Designing a minibinder against FlbT

The target is the bacterial flagellar biogenesis repressor FlbT.

Target sequence: MALKISLKPNERMIIGGAVIRNGGKASEFHVENKVPILREKDILGEQDATTPCRNLYLVIQLMYIDEVNLSTYNNTYWELVKALVDAAPSMTPTLDSISECIVGGNYYQALKLTRDLIDYEEELIRHAG

Starting binder sequence: SRRRRQERELIALRLKLGFNRRLYRGGSREGGNKELAENAKKQIKELQKEIKEMEEEMKEDAQ

Structure prediction before any mutation:
């Protein structure tokens, strides 16, 4: 059974590496094969990747949607992990879980876990003097 | 301190080592991506050397 997608007016999504934006009216369509999909609420723009954890989210997002450049993204990913372990060692167990998800190809779960790190990072920043 | 930074760097290297070991196992299976497995094998060897060198440096500093 094909995946049914409903888009709100002007909603963006990423599908199969393409960034699309819906027109002025709601749309409905079916995606008949398995491809990477990110809905607008889950898309992090490059301009919003202003923290290490947000940059980690961005690189994982790119791994998911731009398979051609995986080796480049893998290098960036590990540079970010190194920086995060150095700055916040308490993130290590979650970083390990994220890495395991990436090995298994479960990028959606990896992004979900990285959102948890972003939330934690925001808490650390709020408490910093 | 230098000791705490070395410990954190080891943690990161060990995470990367574990990641590449998992990639190697997956790519080495029947139907797996052999190029991915060979790249992971190279990374494992480089990481093991890097970790060993750092562990030996930390021993010398602890005397």
């Amino acid at each position: 059974m094909a995946l049914k997608i409903s888009l709100k007016p002007n909603e963006r999504m990423i599908i199969g590496g393409a960034v699309i934006r819906n027109g002025g009216k709601a749309s409905e369509f079916h995606v008949e094969n398995k491809v990477p999909i990110l809905r607008e609420k889950d898309i992090l723009g490059e301009q919003d990747a202003t923290t290490p954890c947000r940059n980690l989210y961005l690189v994982i997002q790119l791994m998911y949607i731009d398979e051609v450049n995986l080796s480049t993204y893998n290098n960036t990913y590990w540079e970010l992990v190194k920086a995060l372990v150095d700055a916040a060692p308490s993130m290590t167990p979650t970083l390990d879980s994220i890495s395991e998800c990436i090995v298994g190809g479960n990028y959606y779960q990896a992004l979900k876990l990285t959102r948890d790190l972003i939330d934690y990072e925001e808490e650390l920043i709020r408490h910093a003097g | 301190s230098r000791r705490r930074r070395q410990e954190r760097e080891l943690i990161a290297l060990r995470l990367k080592l574990g990641f590449n070991r998992r990639l190697y196992r997956g790519g080495s299976r029947e139907g797996g991506n052999k190029e991915l497995a060979e790249n992971a094998k190279k990374q494992i060897k480089e990481l093991q050397k890097e970790i060993k060198e750092m562990e030996e440096e930390m021993k010398e500093d602890a005397q």

All structures and effects described here are computational predictions, and none has been confirmed by experiment.

The first design carries E9Y, a mutation predicted to reduce binding. In the starting binder, E9 on helix 1 lies against the target's K82 and forms a salt bridge with it. Tyrosine has no negative charge to offer the lysine, which may explain the loss, although the variant cannot be placed reliably on the target. The starting sequence remains the working design.

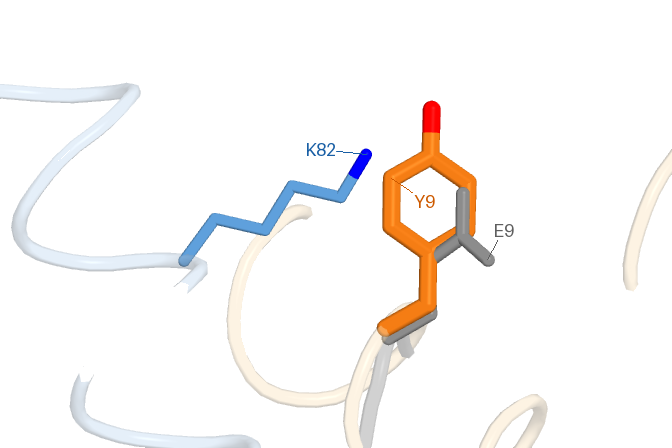
E9Y beside target K82, with the old side chain in gray, the new one in orange and the target residue in blue. The close-ups each come from a single predicted structure, whose polar contacts are dashed; only those that persist from model to model count as bonds in the text.

K16F+F19Q is predicted to weaken binding greatly. Both helix 1 residues originally touch target W78, and F19 also reaches target S99, I102 and V103. Trading that broad aromatic contact for a polar amide is plausibly costly, but the modelled complex is uncertain and the two mutations cannot be judged separately. Neither is kept.

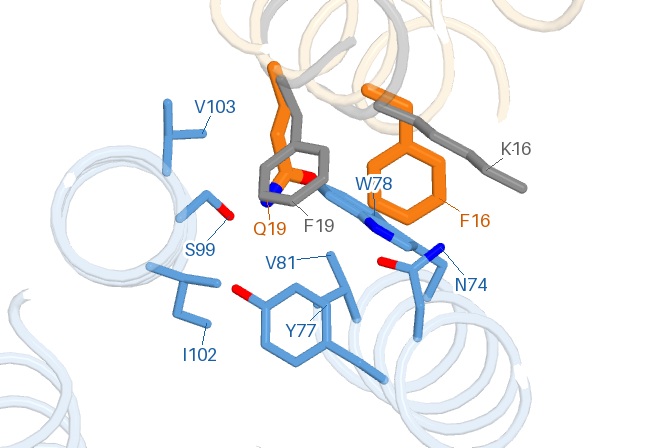
K16F+F19Q laid onto the earlier design's pose, near target residues including W78, S99, I102 and V103.

With K16R+R22I, the binder is expected to fall far short of the working design. Position 16 stays positive beside target W78, whereas isoleucine at 22 cannot form the salt bridge that R22 makes to target D96 while resting on target V103. No dependable binding mode emerges, so either mutation could be responsible, and both are dropped.

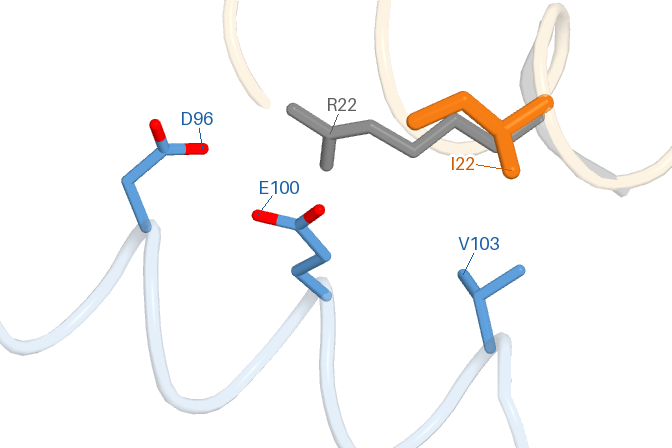
R22I laid onto the earlier design's pose, with target D96, E100 and V103.

In this binder, E9Q+L23F sharply reduces predicted binding. Glutamine removes the charge that pairs with target K82, and phenylalanine puts a larger, stiffer group where L23, further along helix 1, meets target V103. Lost attraction and crowding are both possible, but the variant's placement is too uncertain to distinguish them. The working design is unchanged.

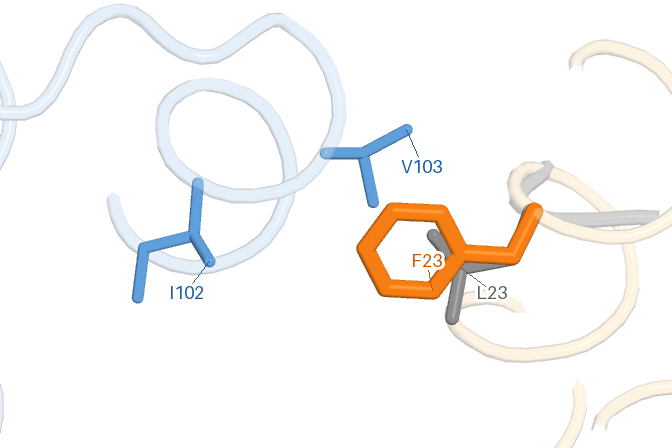
L23F laid onto the earlier design's pose, with target I102 and V103.

K16H is predicted to improve binding greatly. Like the lysine it replaces, the histidine sits against target W78, and elsewhere binder R8 gains a salt bridge to target D86. A compact, flat imidazole probably suits the tryptophan ring better than a flexible, charged chain does, and it may help seat the helix as a whole. The K16H variant becomes the working design.

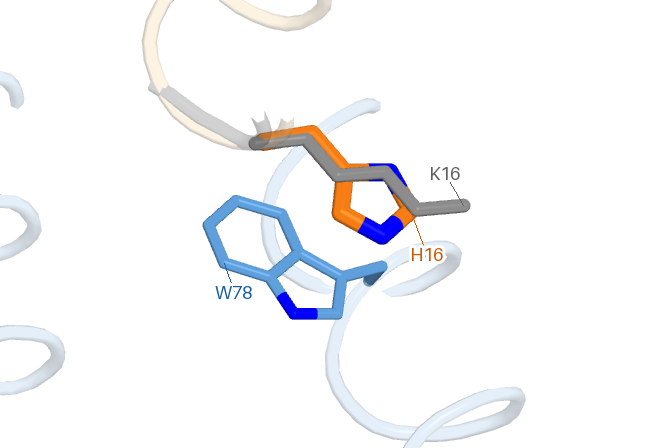
K16H beside target W78.

Adding I11N gives a binder that is computed to perform far below the working design. I11, on helix 1, makes a hydrophobic contact with target V85. Asparagine carries a polar amide, for which a valine side chain offers no hydrogen-bonding partner. The variant has no well-defined position on the target, consistent with this nonpolar contact helping to anchor the helix, and I11 stays.

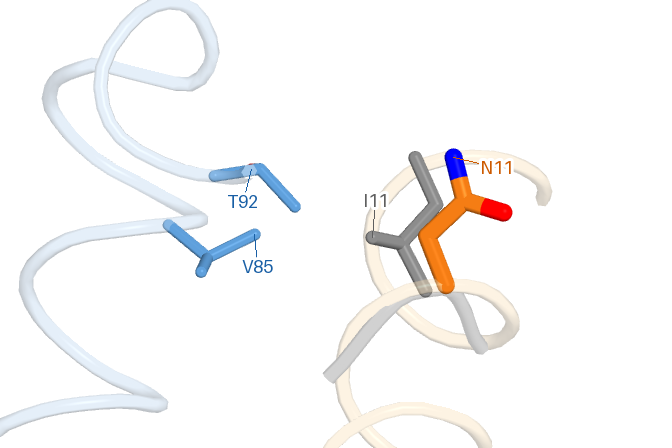
I11N with target V85 and T92.

In this binder, R4E does not appreciably alter predicted binding. Position 4 lies near the start of helix 1, where neither arginine nor glutamate makes a lasting contact with the target. This probably explains why even a charge reversal is tolerated. The mutation is not carried forward.

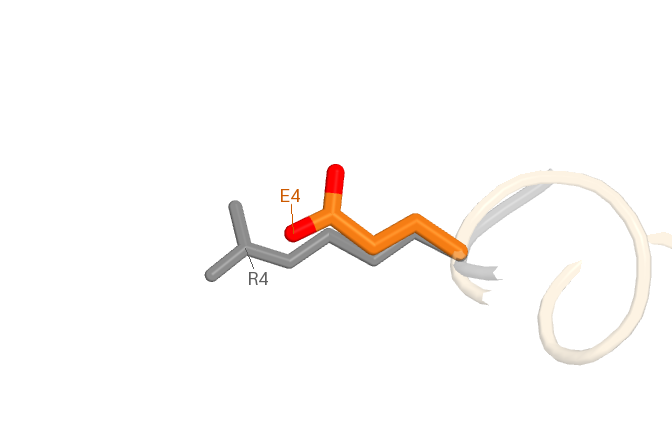
R4E, with no target residue close enough to be drawn.

R22K improves predicted binding. The arginine pairs with target D96, whereas the lysine lies against target E100 and forms its salt bridge there, one turn further along the same target helix. Contact with target V103 is preserved. Since the charge is the same, the gain may come from a better geometric match between the shorter side chain and its new partner. R22K joins K16H in the working design.

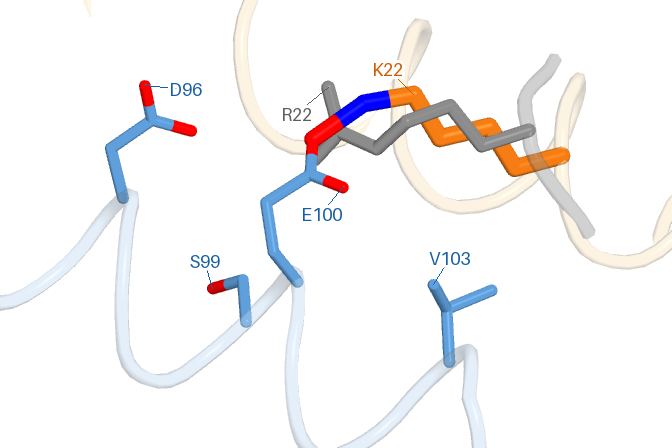
R22K with target D96, S99, E100 and V103.

With E9R, the binder is predicted to underperform the working design by a wide margin. The salt bridge to target K82 is gone, and a positive arginine now sits close to that positive lysine. Attraction has presumably turned into repulsion. Together with E9Y, this suggests that position 9 needs its negative charge, and E9 is retained.

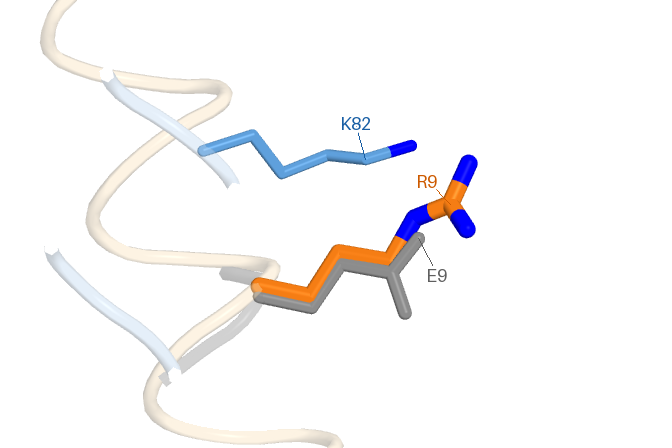
E9R beside target K82.

In this binder, L23V is expected to reduce binding. Leucine rests against target V103, but valine only grazes it. Both side chains are hydrophobic, so the likely issue is reach: valine is a carbon shorter and branches next to the backbone, a shape that is also less favorable in a helix. The working design keeps L23.

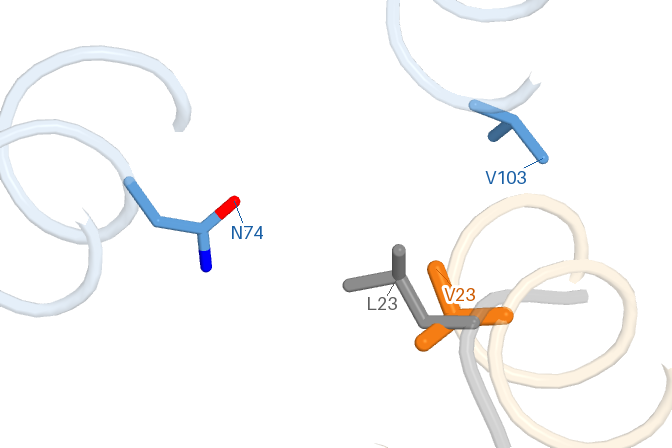
L23V with target N74 and V103.

E9W+F19Y severely weakens modelled binding. Tryptophan removes the acidic partner of target K82, while tyrosine adds a hydroxyl to a ring that nestles among target N74, W78, S99, I102 and V103. The resulting complex is too uncertain to interpret. Because losing E9 is already unfavorable in single mutants, this design does not show whether F19Y alone would be tolerated. Neither mutation is adopted.

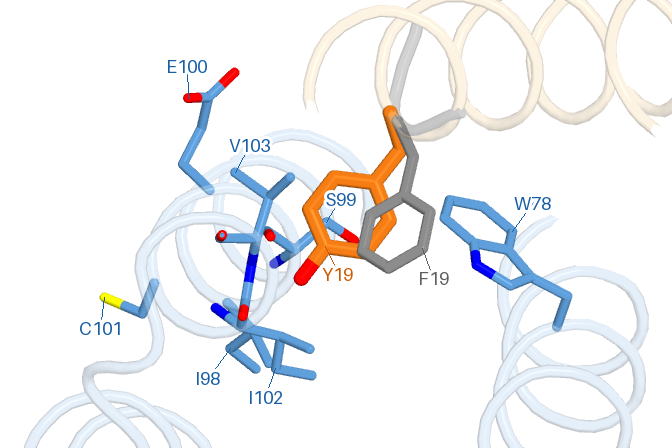
F19Y laid onto the earlier design's pose, among target residues including W78, S99, I102 and V103.

With A12W, predicted binding falls far below that of the working design. The small A12, on helix 1, sits against target K82. Tryptophan keeps that contact, extends to target W78 and V81, and forms a hydrogen bond to the W78 backbone. However, binder R8 loses its salt bridge to target D86, and binder E9 no longer lies snugly against K82. The bulky ring appears to make its own contacts at the expense of its neighbors' fit, and A12 stays.

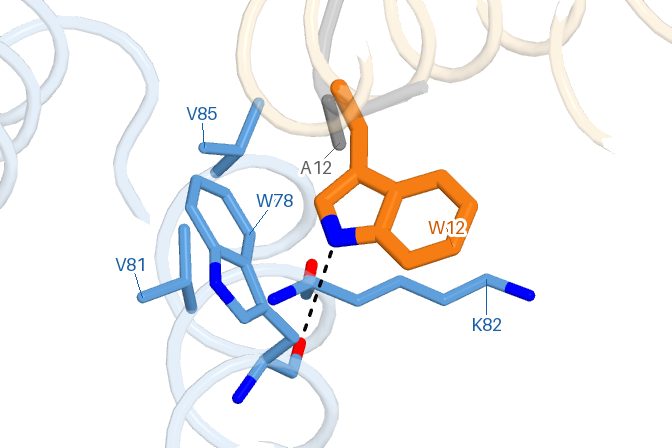
A12W with target W78, V81, K82 and V85.

In this binder, H16Y is predicted to reduce binding drastically. Tyrosine offers another aromatic ring where histidine meets target W78, yet the variant settles into no reliable arrangement. Aromatic character alone therefore seems insufficient, and the longer phenol group may not fit where the imidazole does. H16 is kept.

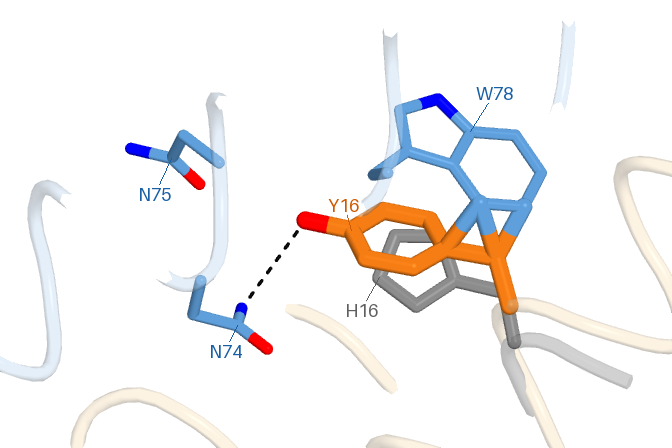
H16Y with target N74, N75 and W78.

L36F greatly weakens computed binding. This position is on helix 2 of the binder, where leucine touches target L70. Phenylalanine touches the same residue, so the contacts do not explain the loss. The working design retains leucine.

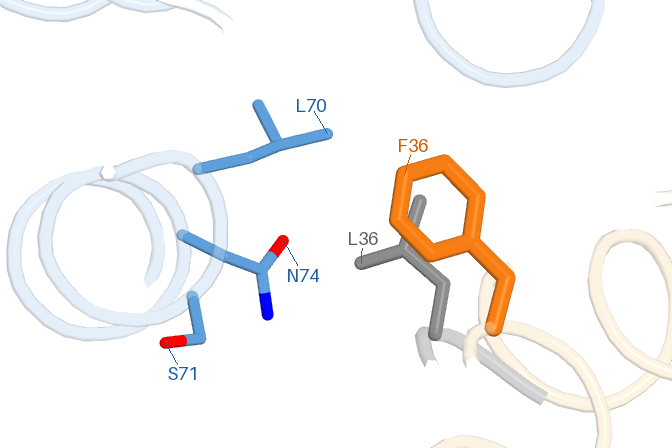
L36F with target L70, S71 and N74.

The design carrying H16M is expected to bind far less well than the working design. Methionine replaces the ring beside target W78 with a flexible, nonpolar chain, and its contacts cannot be assigned with confidence. As lysine, tyrosine and methionine all fare worse than histidine, the site seems to prefer a side chain that is at once small, flat and polar. H16 again stays.

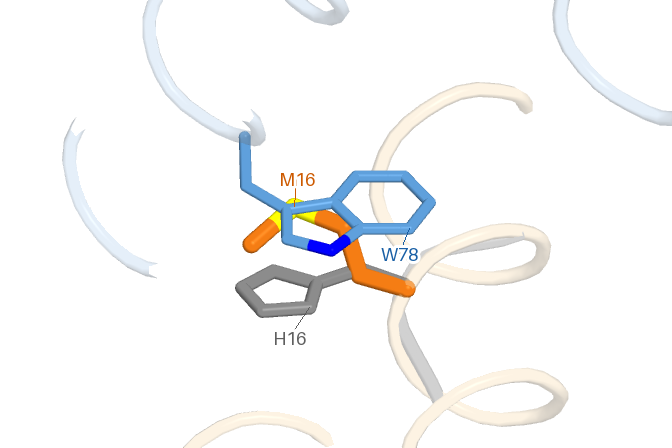
H16M laid onto the earlier design's pose, beside target W78.

In this binder, G26K+G27Q boosts predicted binding. Neither glycine, at the far end of helix 1, has a persistent target contact. The new K26 only brushes target V103, G104 and G105, and Q27 makes no lasting contact, while binder L36 gains one with target S71. Replacing flexible glycines may steady the end of the helix and help position helix 2, but neither mutation can be credited alone. Both enter the working design.

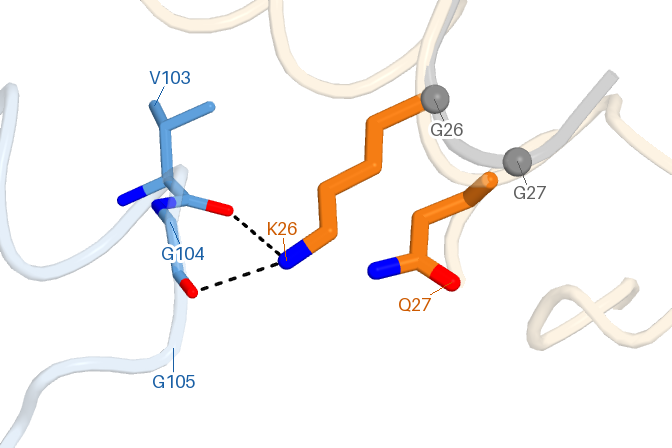
G26K+G27Q with target V103, G104 and G105.

A12L weakens predicted binding. Leucine touches target K82 and V85, just as alanine does in the working design. Binder N39 gains a contact with target S71, but binder R8 loses its hydrogen bond, salt bridge and packing with target D86. As with A12W, added bulk seems to disturb how helix 1 lies on the target, and alanine is retained.

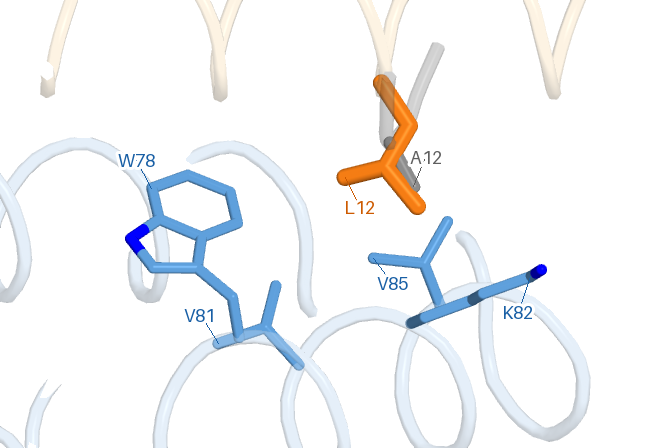
A12L with target W78, V81, K82 and V85.

With R8Q, the binder is predicted to perform much like the working design. R8 touches target V85, D86 and P89, forming a salt bridge with D86 and a hydrogen bond to its backbone. Glutamine keeps only the P89 contact, so the D86 interactions appear to contribute less than the structure suggests. Their disruption in the position 12 variants may thus be a sign of poor fit more than the cause of the loss. R8Q is not carried forward.

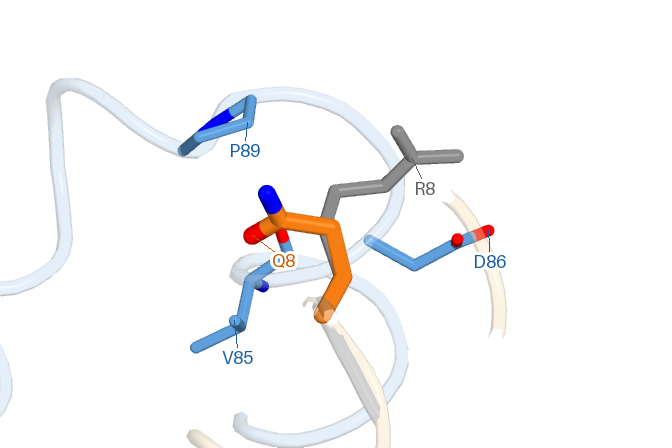
R8Q with target V85, D86 and P89.

The best design overall is K16H+R22K+G26K+G27Q. It is predicted to bind far better than the starting design, and its interface is modelled with confidence.

Final binder sequence: SRRRRQERELIALRLHLGFNRKLYRKQSREGGNKELAENAKKQIKELQKEIKEMEEEMKEDAQ

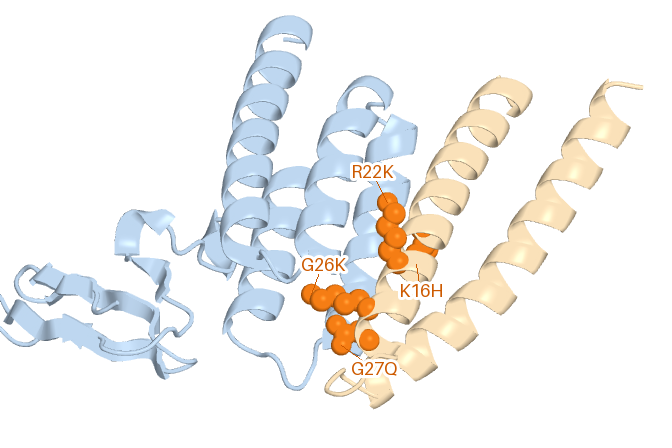
The final complex, with the target in pale blue, the binder in pale orange and the side chains that differ from the start as orange spheres.

Against FlbT, the predictions favor a binder helix with a closely fitted, largely nonpolar center and complementary charges on either side. At the center, binder H16 meets target W78, and histidine is the best residue tried there. Binder L15 and F19 also touch W78, with F19 extending to target N74, S99, I102 and V103, although neither position is tested alone. Position 11 favors a hydrophobic side chain against target V85, and position 12 a small one against target K82 and V85. On the flanks, the favored pairs are binder E9 with target K82 and binder K22 with target E100.

The predictions also prefer leucine to valine at binder position 23, and K26 with Q27 to a pair of glycines, though none of these is among the final design's main contacts. On helix 2 they favor leucine at 36 against target L70 and S71, with binder N39 adding a hydrogen bond to S71. Binder positions 4 and 8 tolerate the substitutions tried. The changes to avoid are loss or reversal of the charge at 9, a polar residue at 11, added bulk at 12, tyrosine or methionine at 16, and phenylalanine at 36.